Q: A cysteine that follows two glycines in a helix marks this site on a heavy-metal-associated domain-containing protein from Halobacteriovorax. The binder is a nanobody.

The target, possibly one domain of the full protein, is: MKKIILLLTFLISVSIQADNTVTKDYYVKGMTCGGCILGVKVALKKAEGVQFLDQNVSVGIARIKFNEKQYNGEETDCNASRAIEKYTEYKVFLDKAHKKLACNQL

The starting nanobody is: QVQLQESGGGLVQAGGSLRLSCAASGSISNIEEMGWYRQAPGKQREFVAISKQGLFFSAGSVKGRFTISRDNAKNTVYLQMNSLEPEDTAVYYCNVEDRGRSYWGQGTQVTVSA

Computed backbone of the complex, before any changes:
């Protein structure tokens, strides 16, 4: 557990002996109810091009844990965003203020 | 060992309504999820609606038009489809998850004419 403390110091990076993981927070505008949360969970579980270790979805936030081979930067962000939008019509952002779309591809 | 019987499909004009039913029978212990998927000719099967733990969700493409409901006493899930459009033409499949096992119905055809 000592190495997890070091990973938290860098905030954005994770590097441990057996767990090279990236945690991404996707801010989902409109996800305000239990059924809405269920919809986002299903969208991510069924998404093509998105594989992950774990998901924690709550009001307004989809927190996804990837290993380093599962996370490919903007490509993964776009795949997750497109899956959520396709099934729910919710827009997905990289910031809490909803100013930066997770996917800028039209 | 779970058997699914879908019903309620058919031919309907655009703007019309249909109600699909899917009854689960057999060796049922505790159905976790029940839902609807559809597959149009030449397309991949897509999610339509799901019920889990008293919660319900319909896909954005059918939001406001399709409503899923569930009768736990009958192990039956329903899909009320209103304001049907030709784009809704597909084979509709029932899906049940029970104790980590996934079961699929044979599908029911819904055809929406212009």
């Amino acid at each position: 557990m000592k190495k997890i403390i070091l990973l938290l110091t860098f905030l954005i990076s994770v590097s441990i002996q057996a767990d090279n993981t990236v945690t991404k927070d996707y801010y989902v505008k409109g996800m305000t109810c239990g059924g809405c949360i269920l919809g986002v969970k299903v969208a991510l579980k069924k998404a093509e091009g998105v594989q992950f270790l774990d998901q924690n979805v709550s009001v307004g936030i989809a927190r996804i844990k990837f290993n380093e081979k599962q996370y490919n930067g903007e490509e993964t962000d776009c795949n997750a965003s497109r899956a959520i939008e396709k099934y729910t019509e919710y827009k997905v952002f990289l910031d809490k203020a909803h100013k930066k779309l997770a996917c800028n591809q039209l | 060992q779970v058997q699914l019987q879908e019903s309620g499909g058919g031919l309907v004009q655009a703007g019309g309504s249909l109600r699909l039913s899917c009854a689960a029978s057999g060796s049922i212990s505790n159905i976790e999820e029940m839902g609807w998927y559809r597959q149009a000719p030449g397309k991949q099967r897509e999610f339509v609606a799901i019920s889990k733990q008293g919660l319900f969700f319909s896909a954005g493409s059918v939001k406001g038009r399709f409503t899923i409901s569930r009768d736990n006493a009958k192990n039956t899930v329903y899909l009320q489809m209103n304001s049907l459009e030709p784009e809704d033409t597909a084979v509709y499949y029932c899906n049940v998850e029970d104790r980590g096992r996934s079961y699929w119905g044979q599908g029911t055809q819904v055809t929406v004419s212009a």

How do they meet?

A: All structures and outcomes here are computed, with nothing measured at the bench. Numbering runs sequentially along each chain, without an antibody scheme.

In the binder's CDR2 loop, F57 lies against that cysteine, C36, and target G35, G39 and T88. Binder L55 meets target G34, K52 meets target L38, and I50 covers target L38 and V42. From the framework, F47 rests on target V42 and Y87, and Y37 on target K46. Binder Q44 hydrogen-bonds to target E48, and the G60 backbone to the backbone of target Y87. Each mutant is built on the best design so far, the baseline, and compared with it.

Q: What does F56M in the binder's CDR2 do?

A: It comes out about level in the prediction, so the baseline stays. F56 only grazes target G35, and the flexible methionine grazes G35 and L38. Neither side chain has much hold on the target.

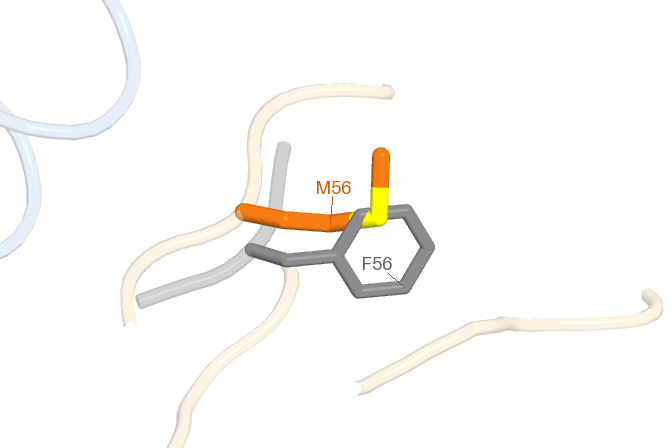
F56M, with the old side chain gray and the new one orange; target residues, blue in other close-ups, are too distant to be drawn. Here and below, any dashes link polar atoms that lie close in one sampled model; some don't hold up in repeat predictions, and the text doesn't count them.

Q: And L55R, next door?

A: This mutant underperforms in silico. Leucine sits against target G34, whereas the arginine version has no reliable placement. One possible cause is the extra positive charge in a loop that already carries K52.

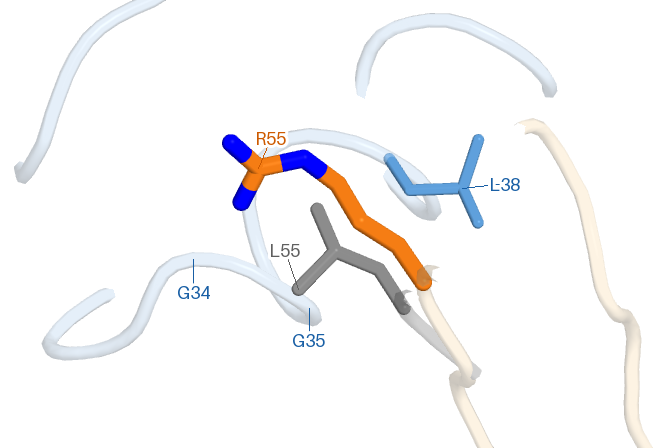
L55R with target G34, G35 and L38.

Q: What about the pair L55K/F57E?

A: It is predicted to weaken binding greatly. Two hydrophobic residues that cover target G34, G35, C36, G39 and T88 become charged, and no dependable pose emerges. Burying charge on that uncharged surface is probably costly, though the loss cannot be assigned to either change.

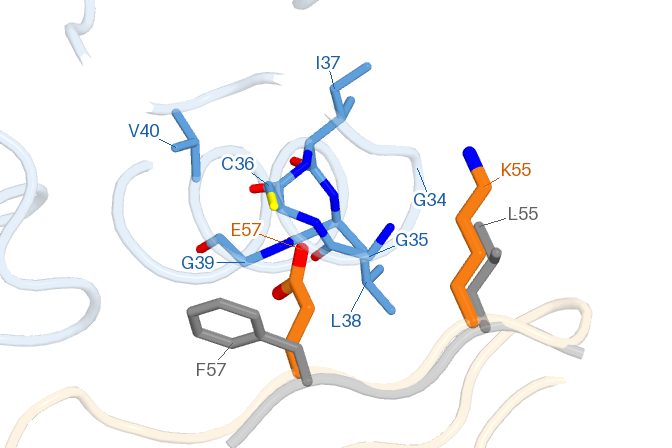
L55K/F57E laid onto the earlier design's pose, with target G34 through V40.

Q: How does reversing a CDR2 charge with K52D fare?

A: By the score it is roughly equal, and it is not kept. Aspartate touches target L38 as lysine does. Salt bridges appear elsewhere, from binder E33 to target K45 and from binder E97 to target K46, but they bring no clear net benefit.

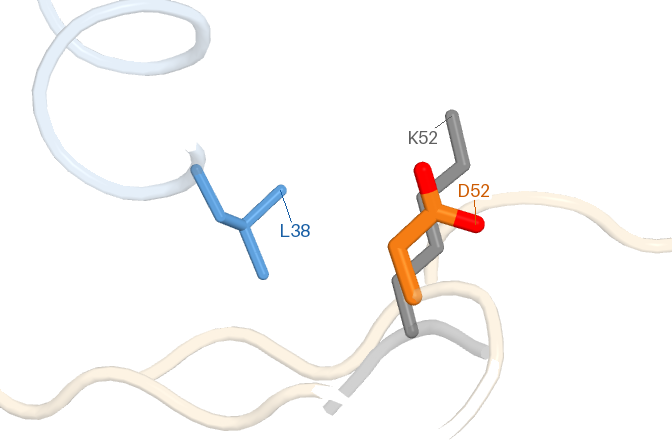
K52D beside target L38.

Q: What happens with L55I/F56L?

A: The pair comes out behind in the prediction. The original residues lean on target G34 and brush G35, while their replacements cannot be placed with confidence. Both remain hydrophobic, which suggests that shape matters at one or both positions.

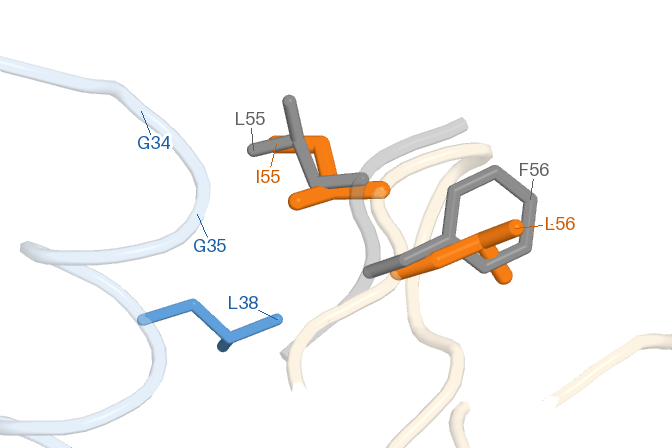
L55I/F56L with target G34, G35 and L38.

Q: And an aromatic ring, with L55F?

A: That is inferior by the score. Leucine's contact with target G34 gives way to an uncertain pose. A larger hydrophobic group is apparently no substitute for leucine here.

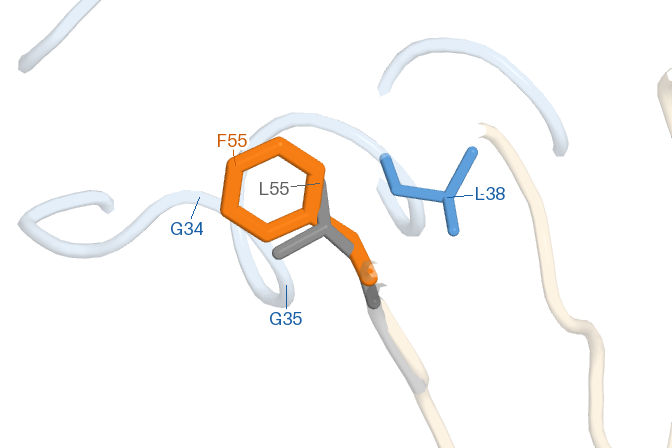
L55F near target G34, G35 and L38.

Q: What does L55K/A59L give?

A: It is predicted to destabilize the complex. In the baseline, L55 meets target G34, and A59, also in CDR2, just reaches target Y87. The mutant has no trustworthy pose, so the effects of added charge and added bulk cannot be separated.

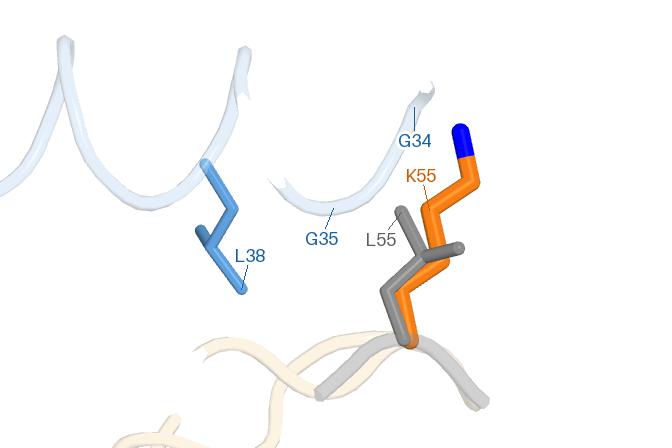
The L55K change with target G34, G35 and L38.

Q: How about F57V on its own?

A: It underperforms badly in silico. The phenylalanine ring spans target G35, C36, G39 and T88, and with valine the binding mode is unresolved. Glycines leave a helix's backbone exposed, and a broad, flat ring can plausibly cover that surface where a short, branched side chain cannot.

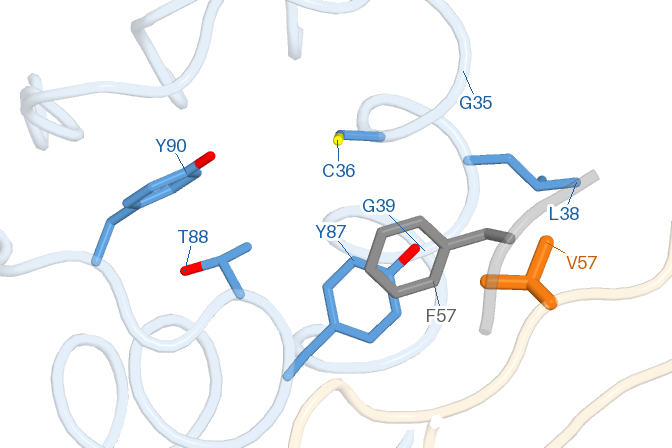
F57V with target residues including G35, C36, G39 and T88.

Q: What follows from S58Y, one step along CDR2?

A: The mutant falls far behind in the prediction. Serine has no lasting contact with the target, and the tyrosine version lacks a convincing pose. Contacts do not explain this, although the large ring might disturb the loop that presents F57.

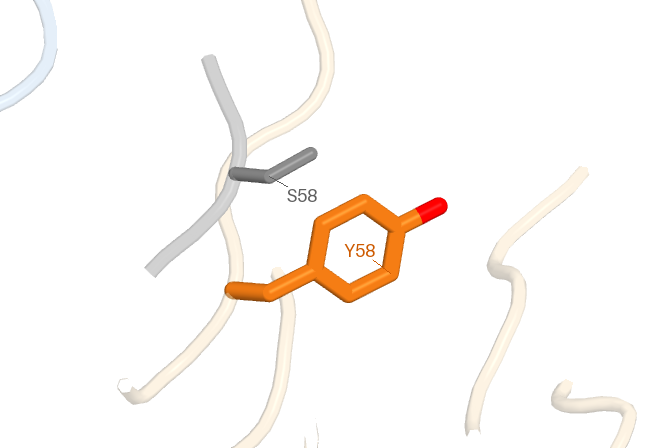
S58Y, with no target residue near enough to be drawn.

Q: And I50Y, at the start of that loop?

A: Binding is predicted to weaken. Isoleucine fits against target L38 and V42, a hydrophobic pair one helical turn apart. Tyrosine yields no reliable arrangement, perhaps because it is too bulky for that space.

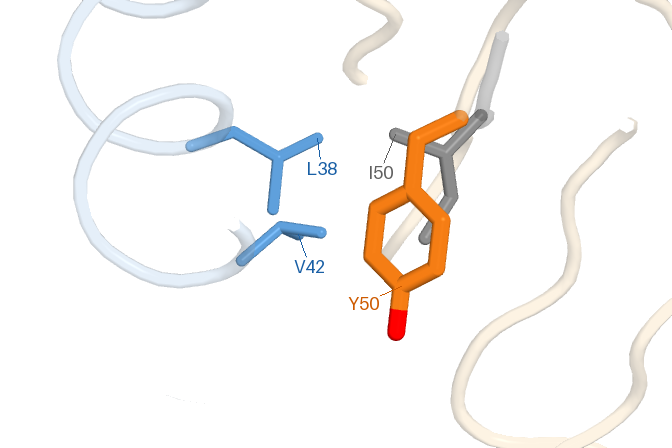
I50Y with target L38 and V42.

Q: What does S58N do?

A: The prediction is essentially unchanged, and the starting design remains the baseline. Like serine, asparagine makes no consistent contact with the target. The position seems to accept a small polar residue much more readily than tyrosine.

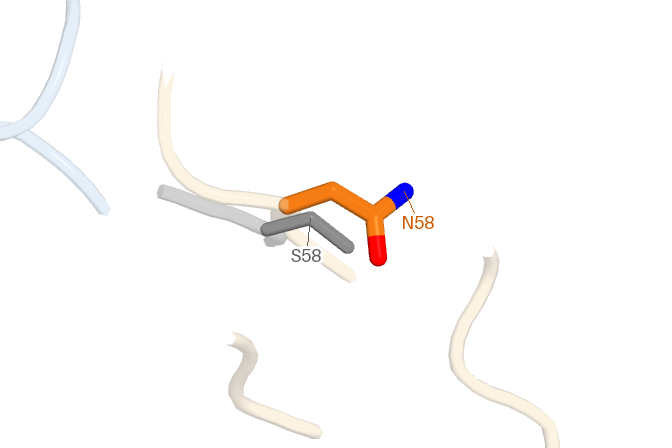
S58N, with no target residue within drawing distance.

Q: What about E33W/K52D, which changes both CDR1 and CDR2?

A: It outperforms the baseline in silico, and both changes are carried forward. E33 has no stable partner in the starting design, but W33 lies against target V42 and K45, while D52 retains the contact with target L38. Elsewhere, binder Y37 gains a hydrogen bond to target Y87, and target K46 gains a hydrogen bond from binder N95 and a salt bridge from binder E97.

Tryptophan's broad ring suits a valine and the hydrocarbon stem of a lysine. Since K52D alone is neutral, the gain appears to need W33, though the two may cooperate.

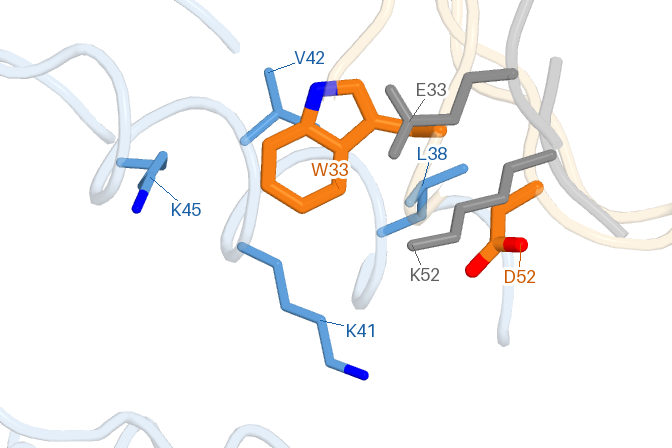
E33W/K52D with target L38, K41, V42 and K45.

Q: On that baseline, how does I50A fare?

A: It is far inferior by the score. Isoleucine bridges target L38 and V42, and with alanine the complex has no well-defined pose. A lone methyl group probably leaves that hydrophobic patch poorly covered.

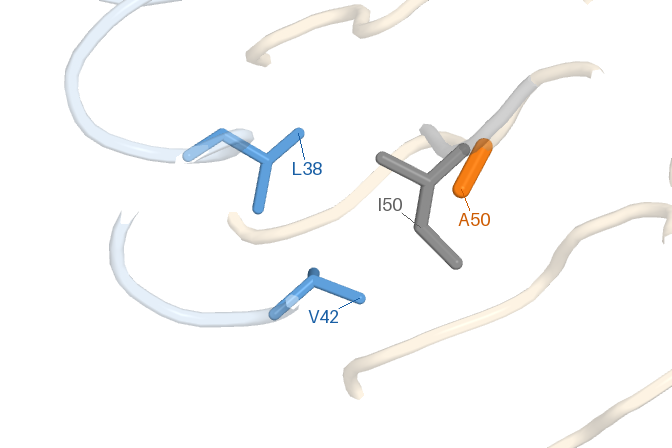
I50A laid onto the earlier design's pose, with target L38 and V42.

Q: And F56L by itself?

A: This change is predicted to destabilize the complex. F56 only skims target G35 and L38, yet the leucine mutant cannot be positioned reliably. Such light contacts hardly explain the loss. With methionine tolerated earlier, leucine's branched shape may simply suit the loop less well.

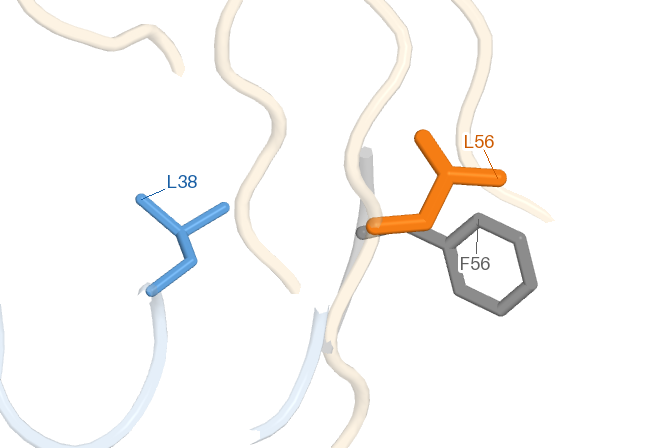
F56L beside target L38.

Q: What does L55R do now that W33 and D52 are present?

A: Here it is predicted to strengthen binding, and it joins the baseline. Arginine keeps leucine's contact with target G34 and also lies along L38, despite coming close to the like charge of target K41.

The same change underperforms in the starting design, so its surroundings matter. Having aspartate instead of lysine at binder position 52 may make a positive charge easier to accommodate, but W33 could also help by steadying the pose.

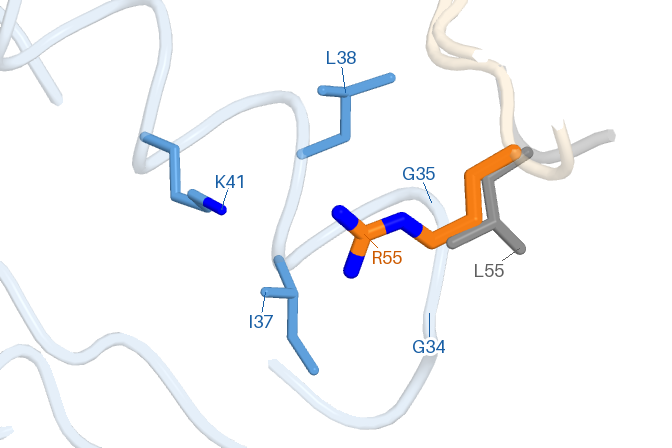
L55R with target G34, G35, I37, L38 and K41.

Q: What is the effect of S51F in CDR2?

A: It comes out far behind in the prediction. Serine makes only glancing contact with target L38, and phenylalanine leaves the pose in doubt. The ring may crowd the loop between binder I50 and D52, both of which touch the target.

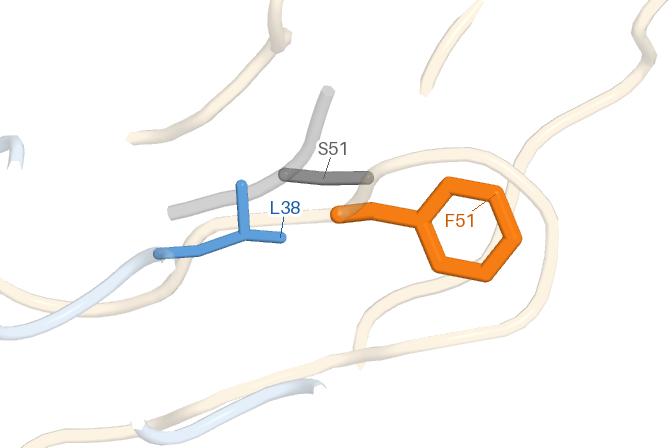
S51F beside target L38.

Q: And E97Q, in CDR3?

A: It is predicted to weaken binding sharply. Glutamate forms a salt bridge with target K46, whereas glutamine holds no steady contact, and the hydrogen bond from binder S102 to that lysine disappears too. The two side chains are nearly the same size, which points to the negative charge as the important feature.

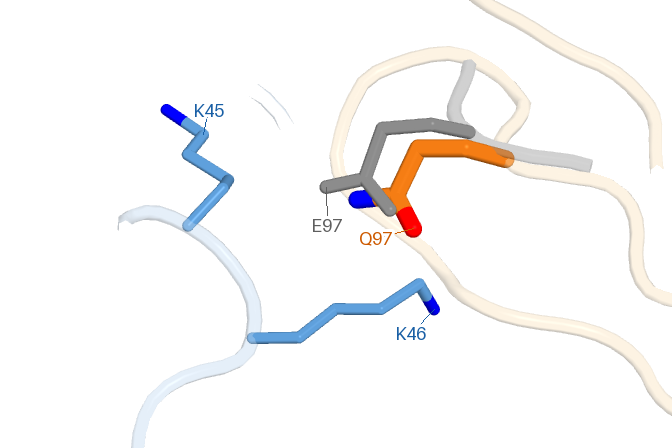
E97Q with target K45 and K46.

Q: How does F57P turn out?

A: By the score it is greatly inferior. The ring covering target G35, C36, G39 and T88 is gone, and no credible pose remains. Proline also constrains the backbone, but the similar result with valine suggests that losing the ring is reason enough.

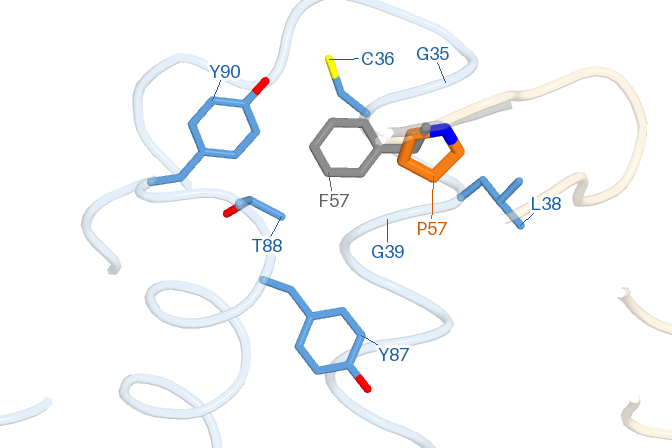
F57P laid onto the earlier design's pose, with target residues including G35, C36, G39 and T88.

Q: What about I50V?

A: It comes out ahead in the prediction and becomes the baseline. Valine, one carbon smaller, still contacts target L38 and V42, and the backbone of binder G100 gains a hydrogen bond to target K45. Perhaps the trim lets the nanobody settle more snugly, where alanine removes too much and tyrosine adds too much.

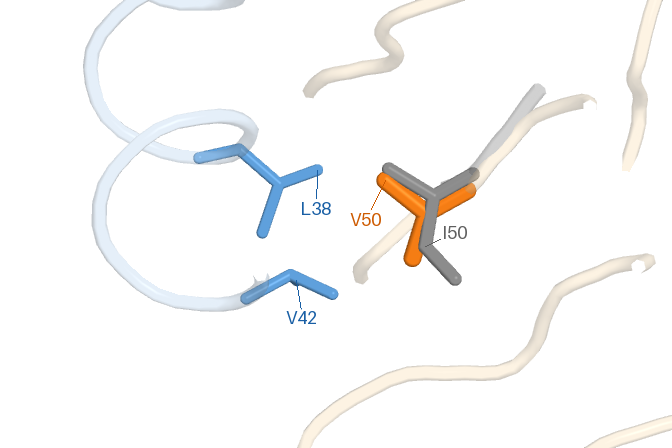
I50V with target L38 and V42.

Q: Which design is best overall?

A: The one carrying E33W/I50V/K52D/L55R. It is far superior to the start by the score, and its interface is predicted with confidence.

Its sequence is: QVQLQESGGGLVQAGGSLRLSCAASGSISNIEWMGWYRQAPGKQREFVAVSDQGRFFSAGSVKGRFTISRDNAKNTVYLQMNSLEPEDTAVYYCNVEDRGRSYWGQGTQVTVSA

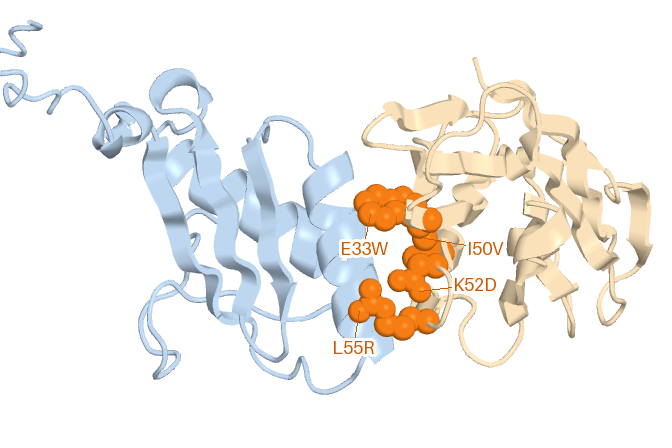
The whole final complex, with the target pale blue, the binder pale orange and the side chains that differ from the start as orange spheres.

Q: So what does this target want from a binder?

A: The predictions favor hydrophobic cover along the target's helix and polar partners for its lysines. That means phenylalanine at binder position 57 over target G35, C36 and G39, valine at 50 against target L38 and V42, and tryptophan at 33 against target V42 and K45. Framework Y37 and F47 meet target Y87, though no mutant tests them.

They also favor a negative charge at binder position 97, which in the final design pairs with target K45 and K46, supported by hydrogen bonds from binder N95, G100 and S102. Arginine at 55 helps only in the design that already has W33 and D52.

On the binder, the predictions argue against removing the ring at 57, neutralizing 97, going as small as alanine or as large as tyrosine at 50, and placing leucine at 56 or bulky aromatics at 51, 55 or 58.